Mutating an antibody Fv against a DUF1871 protein

The target was a DUF1871 domain-containing protein from Bacteroidota: MTFSEKKIYDAIDLILWEDWDPIGINDNENIRDEYQGYTPLIFRLKMQGADEVKISKYLFELAWENMGMTSDMEHCRFVAHKIFEI

The starting Fv, numbered sequentially along each chain, was: VH: QVQLVQSGAEVKKPGSSVKVSCKASGGTPTSNNSHWVRQAPGQGLEYLGYINIVYGTTNYNEKFKGRVTITADKSTSTAYMELSSLRSEDTAVYYCARGEFIALEGTEDYWGQGTMVTVSS VL: DVVMTQSPLSLPVTLGQPASISCRSSQSIDDDDGTNELYWFQQRPGQSPRRLIYKISNRDSGVPDRFSGSGSGTDFTLKISRVEAEDVGVYYCMQRDGEKLTFGQGTKLEIK

This is the structural model for those sequences.
Amino acid sequence: MTFSEKKIYDAIDLILWEDWDPIGINDNENIRDEYQGYTPLIFRLKMQGADEVKISKYLFELAWENMGMTSDMEHCRFVAHKIFEI
Amino acid sequence: QVQLVQSGAEVKKPGSSVKVSCKASGGTPTSNNSHWVRQAPGQGLEYLGYINIVYGTTNYNEKFKGRVTITADKSTSTAYMELSSLRSEDTAVYYCARGEFIALEGTEDYWGQGTMVTVSS
Amino acid sequence: DVVMTQSPLSLPVTLGQPASISCRSSQSIDDDDGTNELYWFQQRPGQSPRRLIYKISNRDSGVPDRFSGSGSGTDFTLKISRVEAEDVGVYYCMQRDGEKLTFGQGTKLEIK
Repeated sequence: MTFSEKKIYDAIDLILWEDWDPIGINDNENIRDEYQGYTPLIFRLKMQGADEVKISKYLFELAWENMGMTSDMEHCRFVAHKIFEI
Repeated sequence: QVQLVQSGAEVKKPGSSVKVSCKASGGTPTSNNSHWVRQAPGQGLEYLGYINIVYGTTNYNEKFKGRVTITADKSTSTAYMELSSLRSEDTAVYYCARGEFIALEGTEDYWGQGTMVTVSS
Repeated sequence: DVVMTQSPLSLPVTLGQPASISCRSSQSIDDDDGTNELYWFQQRPGQSPRRLIYKISNRDSGVPDRFSGSGSGTDFTLKISRVEAEDVGVYYCMQRDGEKLTFGQGTKLEIK
């Protein structure tokens, strides 16, 4: 992983914690690693050139399939925009 | 190969409860959601609800709220569906299902073999 | 809650002929935001159900290309271009609206 790719990876990791947070736990630093298993998945999608629509749908389906949470699609689009802009 | 194996057939009296198990073996399904569906003899499919076996999040069909409880043991990859206050119309085959698609392709579709629950006096 | 209505409920068909099954939703299924989805399932006699179609028109792996799904809004269709003996069974549409899943009442396909 290049230095530039590492910066993108770390930015995604922070966005998933700060902004995505489908369970609503980002006020508890003791479990900061809760979403870090998803970072590689989003990173790969970003590196493949996915657009905001694809990223937002992926975030929605991850929350559903892995956490059993139905997230707000408008929020997923907001998070996806931040990821896309990296 | 992933298989969902359900507990065996049950005969119950009205007013009692039944608890059906569903264990994933031979691999780990991609989706953590365990869905429950029933089918009365000669009738269609009816959705009961789901549990996320990792996070414990649930949602139940409104028709069954107060009577259905879905639980899981993530260490054994086993989900359980309990239906209380049984009536004769609860006589059905109960299925568990797992499988969904994570952002790419919907390739996973696993169903248990079904558990016949007969409610009779 | 959404109600899914299938027609016909019984569909006798001649081998090798096309078949068409309709599913109507009481509320529009808007796929713009991807939160509301339509599926088709097949249940052969004596078997557990299996998924055929996800997200209106996508065939699951291993599903023959004679099966196709289409539709939008409130009206959806499953088509079988040439019915084979193995296609006998009951077909269900299902809507996922977030965490709420609702089946249609089923359409029994028979060979006449």

All structures and effects described here came from computational prediction rather than measurement, and real binding may differ.

Trial 1. Heavy-chain Y55L and E100R were made together in the starting design, the first parent. Y55, in CDR-H2, had rested against target I23, E34, N66 and M67 and hydrogen-bonded to E34, while E100, in CDR-H3, had touched the like-charged target E65. The variant ranked worse. It could not be placed reliably on the target, so the cause was unclear, though leucine could not have supplied the tyrosine's hydrogen bond.

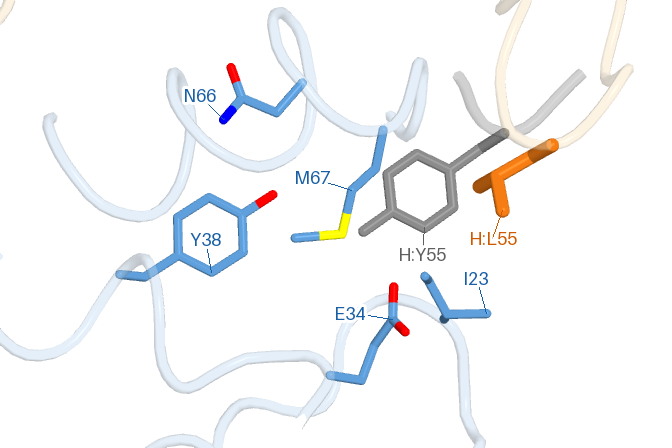
Heavy-chain Y55L beside target I23, E34, N66 and M67, with the old side chain in gray, the new one in orange and target residues in blue. Each close-up shows one of several predicted models, with close polar atoms joined by dashes; the text counts only contacts that most of the models share.

Trial 2. Heavy-chain N33F was paired with Y50D. In CDR-H1, N33 had hydrogen-bonded to the backbone of target W64. In CDR-H2, Y50 had lain against target W64 and G68 and bonded to the G68 backbone. This was a far poorer predicted binder, with no dependable pose. Crowding by phenylalanine or the exchange of an aromatic ring for a charge could each have been responsible.

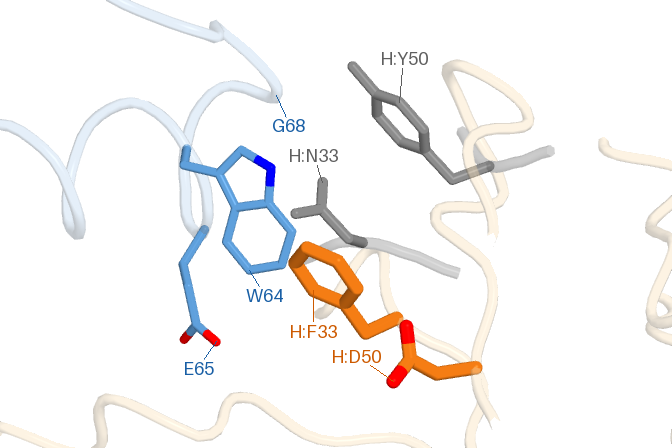
Heavy-chain N33F and Y50D with target W64, E65 and G68.

Trial 3. The mutations were heavy-chain I102G in CDR-H3 and light-chain E99D in CDR-L3. The isoleucine had touched target E65, and the glutamate target W64. The pair ranked better and became the parent. G102 hydrogen-bonded to E65 through its backbone, and D99 touched target T70 as well as W64. Light-chain D31 gained a backbone hydrogen bond to target K57, while light-chain D33 drew away from target M73. Glycine's flexibility or aspartate's shorter reach may have improved the fit, but neither was tested alone.

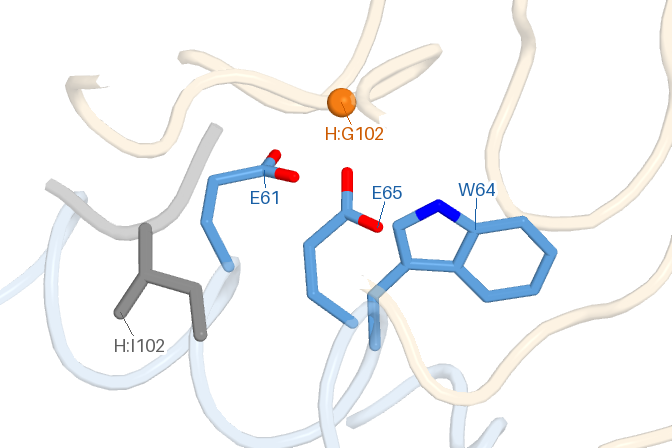
Heavy-chain I102G near target E61, W64 and E65, with the old binder laid onto the new pose.

Trial 4. Heavy-chain N33R replaced the asparagine bonded to the target W64 backbone, and light-chain D33T changed a CDR-L1 residue that only grazed target K57, M73 and R77. The ranking hardly moved, and the parent was kept. The Fv, however, adopted a different pose. R33 formed a salt bridge with target E85 and bonded to the backbone of F84, E85 and I86, close to the like-charged K46. T33 bonded to target D51 and touched K54. The similar rank therefore did not show that arginine suited the original site.

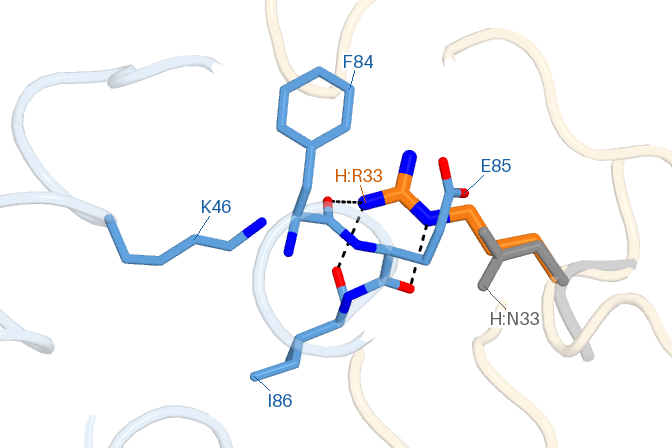
Heavy-chain N33R with target K46, F84, E85 and I86, with the old binder laid onto the new pose.

Trial 5. Two small residues became aromatic through heavy-chain S31Y and light-chain G34F. S31, in CDR-H1, had hydrogen-bonded to the side chain and backbone of target E65, and G34, in CDR-L1, had brushed target K57, F60 and E61. The result was a poorer predicted binder. Y31 leaned on E65 without bonding to it, and F34 met target S56 and K57. Lost hydrogen bonding, added bulk or both may have outweighed the new packing.

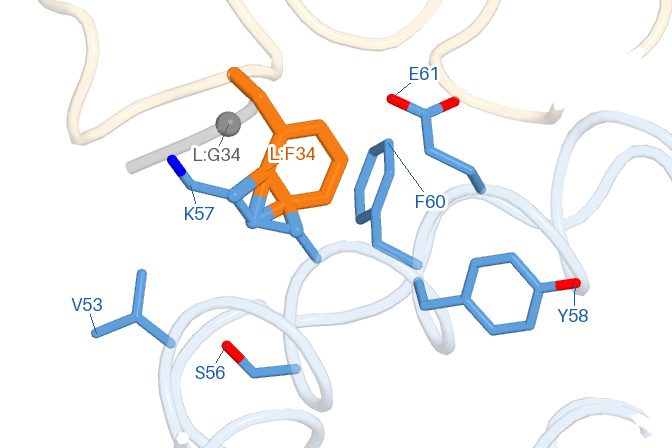
Light-chain G34F among target S56, K57, F60 and E61.

Trial 6. Light-chain E37L removed a CDR-L1 negative charge that had sat near target E61. It ranked level with the parent and was not carried forward. The leucine scarcely reached E61, and heavy-chain Y50 gained a hydrogen bond to target W64. Separating like charges is usually favorable, but here it apparently mattered little on its own.

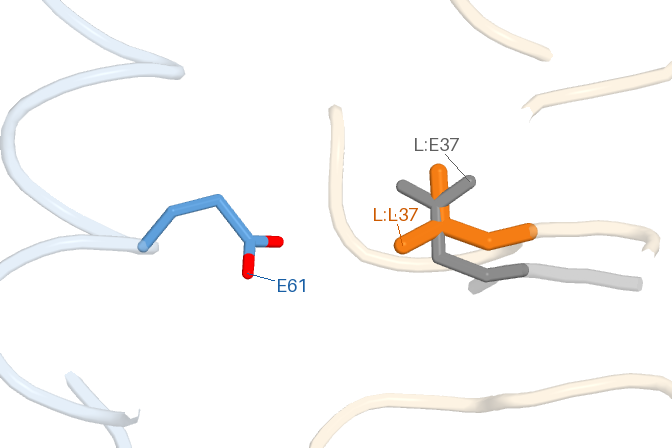
Light-chain E37L next to target E61.

Trial 7. Heavy-chain Y55F took the hydroxyl off the tyrosine that had bonded to target E34 and touched I23, E34 and M67. This was a comparable predicted binder, so the parent stayed. Phenylalanine kept the packing without the bond. Target K57 meanwhile traded its bond to light-chain D31 for one to the light-chain G34 backbone and a salt bridge with light-chain E37. The hydroxyl seemed dispensable, suggesting that trial 1 had suffered from losing the ring, adding the arginine, or both.

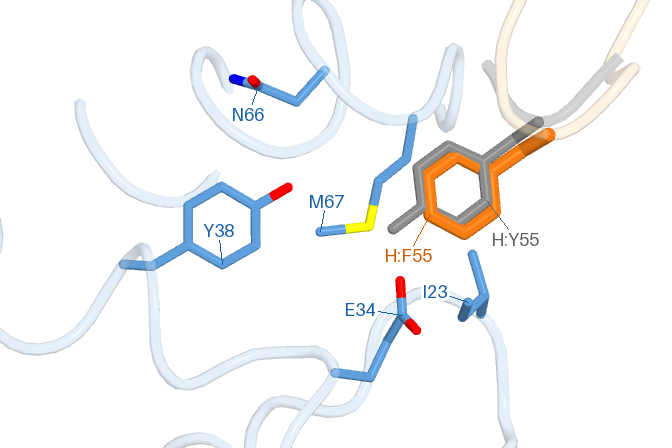
Heavy-chain Y55F with target I23, E34, Y38, N66 and M67.

Trial 8. Heavy-chain T57L altered a CDR-H2 threonine that had hydrogen-bonded to the backbone of target M67 and nestled against G68 and M69. This single mutation ranked far worse. Leucine retained only the M69 contact. Exposed backbone needs polar partners, and a larger side chain without a hydroxyl probably could neither bond to this loop nor sit as close to it.

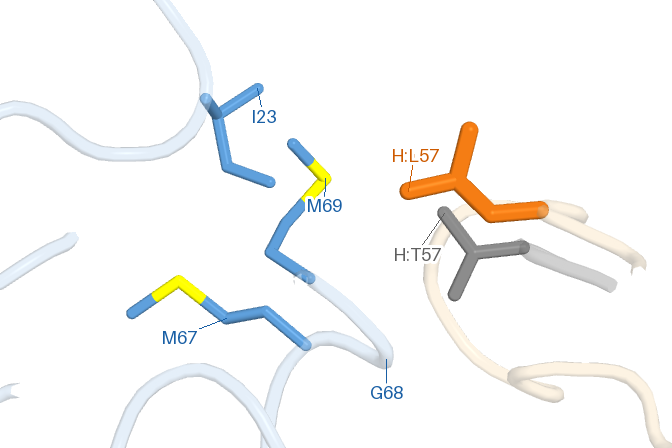
Heavy-chain T57L beside target I23, M67, G68 and M69.

Trial 9. Light-chain E37L returned alongside light-chain L101I in CDR-L3. E37 had been near the like-charged target E61, and L101 had made only glancing contact with target W64. Together they gave a better predicted binder, which became the parent. L37 hardly touched E61, and I101 had no lasting target contact. Heavy-chain Y50 again bonded to W64, and heavy-chain T57 lost contact with target M69. Since E37L alone had been neutral, L101I or the combination seemed responsible, though the contacts did not explain how.

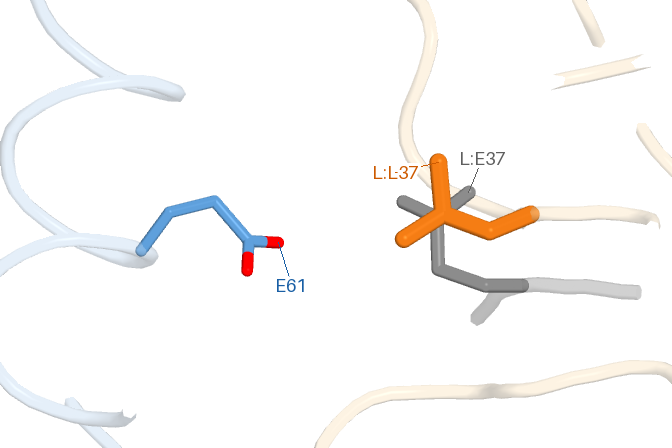
Light-chain E37L and target E61.

Trial 10. Heavy-chain N32R and N33L replaced neighboring asparagines in CDR-H1. N32 had made a backbone-to-backbone hydrogen bond with target E65, and had touched N66 and bonded to its backbone. N33 had bonded to the target W64 backbone. The variant ranked far worse than the parent, and no reliable complex emerged. The short amides probably matched this stretch of backbone in a way that a long cation and a nonpolar side chain did not, although the two effects could not be separated.

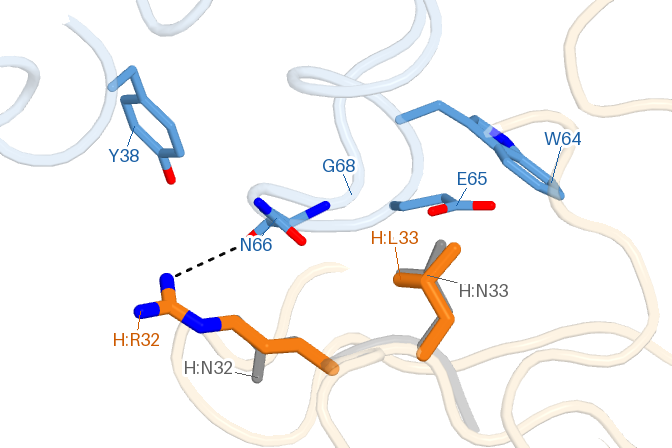
Heavy-chain N32R and N33L with target Y38, W64, E65, N66 and G68.

Trial 11. Heavy-chain N33D and T57E introduced two acids. N33 had bonded to the backbone of target W64, while T57 had bonded to that of M67 and touched G68. A far poorer predicted binder resulted, and its placement was uncertain. Carboxylates normally cannot donate hydrogen bonds, so either may have been a poor partner for backbone carbonyls, particularly on an already acidic surface.

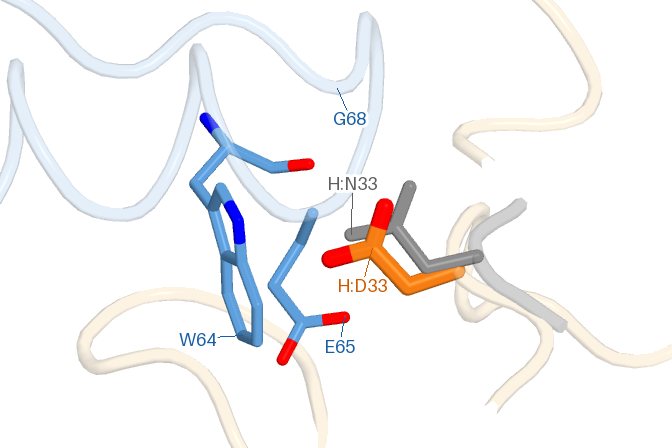
Heavy-chain N33D near target W64, E65 and G68, with the variant laid onto the earlier design's pose.

Trial 12. Heavy-chain S31T added a methyl group to the serine that had hydrogen-bonded to target E65. The variant ranked about the same, leaving the parent in place. Threonine only skimmed E65, so that bond appeared to contribute little. This hinted that the loss in trial 5 involved more than the bond to the E65 side chain.

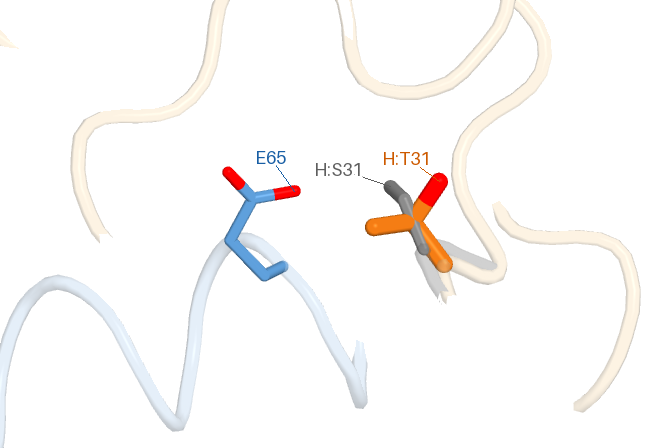
Heavy-chain S31T beside target E65.

Trial 13. Heavy-chain E100A trimmed a CDR-H3 glutamate that had no consistent target contact in the parent. It ranked better and was adopted as the parent. Alanine made no consistent contact either, and the bond from the heavy-chain G102 backbone to target E65 disappeared, so direct contacts did not account for the gain. One possibility was reduced repulsion from E65, which the glutamate had approached in the starting design.

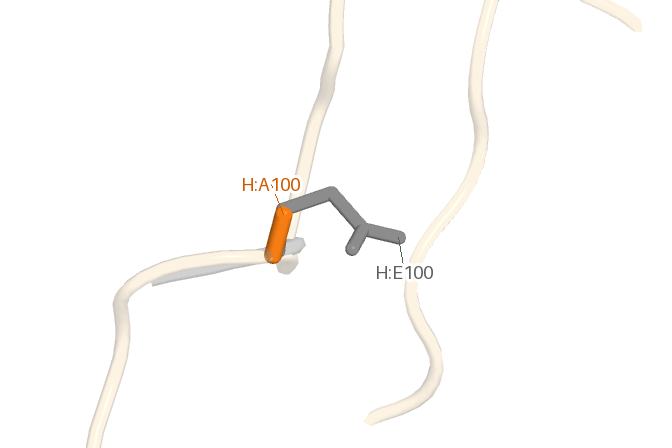
Heavy-chain E100A, with no target residue near enough to be drawn.

Trial 14. Heavy-chain N52S was combined with light-chain G34Y. N52, in CDR-H2, had bonded to the target N66 backbone and lain against M67 and G68, whereas G34 had just reached target K57. The combination was a poorer predicted binder. S52 made only faint contact, while Y34 settled against target K57, M73 and R77. Light-chain D99 gained a bond to target T70, and heavy-chain Y50 lost its bond to W64. Serine may have been too short, but an aromatic at light-chain position 34 had also accompanied the decline in trial 5.

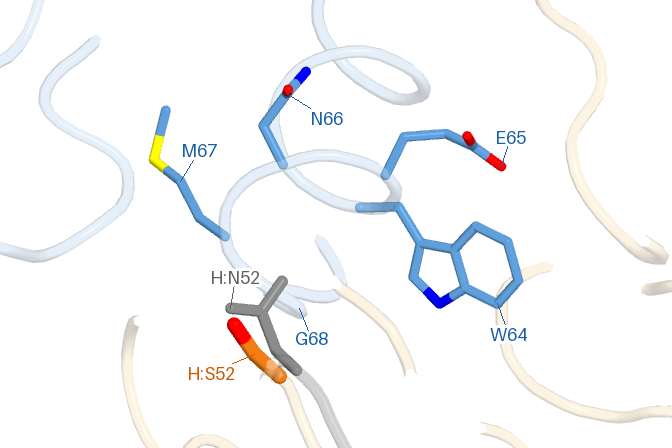
Heavy-chain N52S along target W64, E65, N66, M67 and G68.

Trial 15. Heavy-chain N52D and A103K added opposite charges. N52 had bonded to the target N66 backbone and touched M67 and G68, and A103, in CDR-H3, had touched target E61. The variant ranked far worse. D52 kept the packing but bonded to the M67 and G68 backbone instead, and K103 touched E61 without forming a salt bridge. Heavy-chain T57 swapped packing against G68 for a bond to its backbone, and heavy-chain F101 lost contact with target W64. Either charge might have disturbed the fit around this loop.

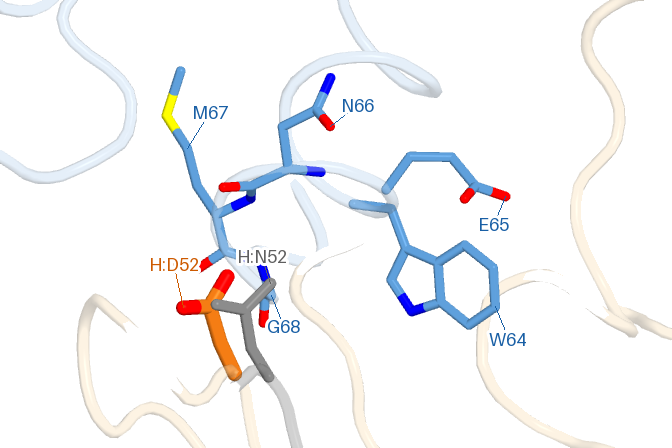
Heavy-chain N52D with target W64, E65, N66, M67 and G68.

The best design came from trial 13 and was a far better predicted binder than the start. It carried heavy-chain E100A and I102G with light-chain E37L, E99D and L101I: VH: QVQLVQSGAEVKKPGSSVKVSCKASGGTPTSNNSHWVRQAPGQGLEYLGYINIVYGTTNYNEKFKGRVTITADKSTSTAYMELSSLRSEDTAVYYCARGAFGALEGTEDYWGQGTMVTVSS VL: DVVMTQSPLSLPVTLGQPASISCRSSQSIDDDDGTNLLYWFQQRPGQSPRRLIYKISNRDSGVPDRFSGSGSGTDFTLKISRVEAEDVGVYYCMQRDGDKITFGQGTKLEIK

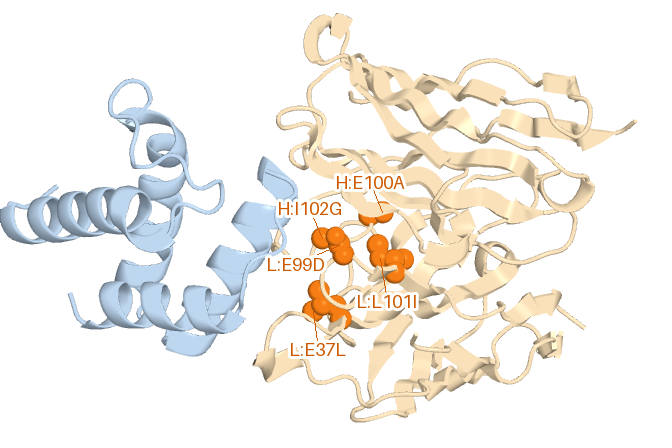
The whole final complex, with the target in pale blue, the binder in pale orange and side chains that differ from the start as orange spheres.

Against this target, the predictions favored short, neutral, polar side chains along the backbone from W64 to G68, where a helix gave way to a loop. Heavy-chain N32, N33, N52 and T57 filled that role, with the clearest evidence for T57. Target W64 was surrounded by heavy-chain H35, Y50 and F101 and light-chain R96 and D99. R96 also formed a salt bridge with target E61, and heavy-chain L104 lay along the helix, though neither was varied. Beside target I23 and M67, heavy-chain position 55 accepted either tyrosine or phenylalanine.

Around that core, the predictions favored small, uncharged residues at heavy-chain positions 100 and 102, the latter tested only with light-chain D99, and the light-chain pairing of L37 with I101. They disfavored leucine at heavy-chain position 57 and, on the evidence of paired mutations, charge or bulk at the backbone-binding positions, an acid at heavy-chain position 50, positive charge at heavy-chain positions 100 and 103, and aromatic rings at light-chain position 34.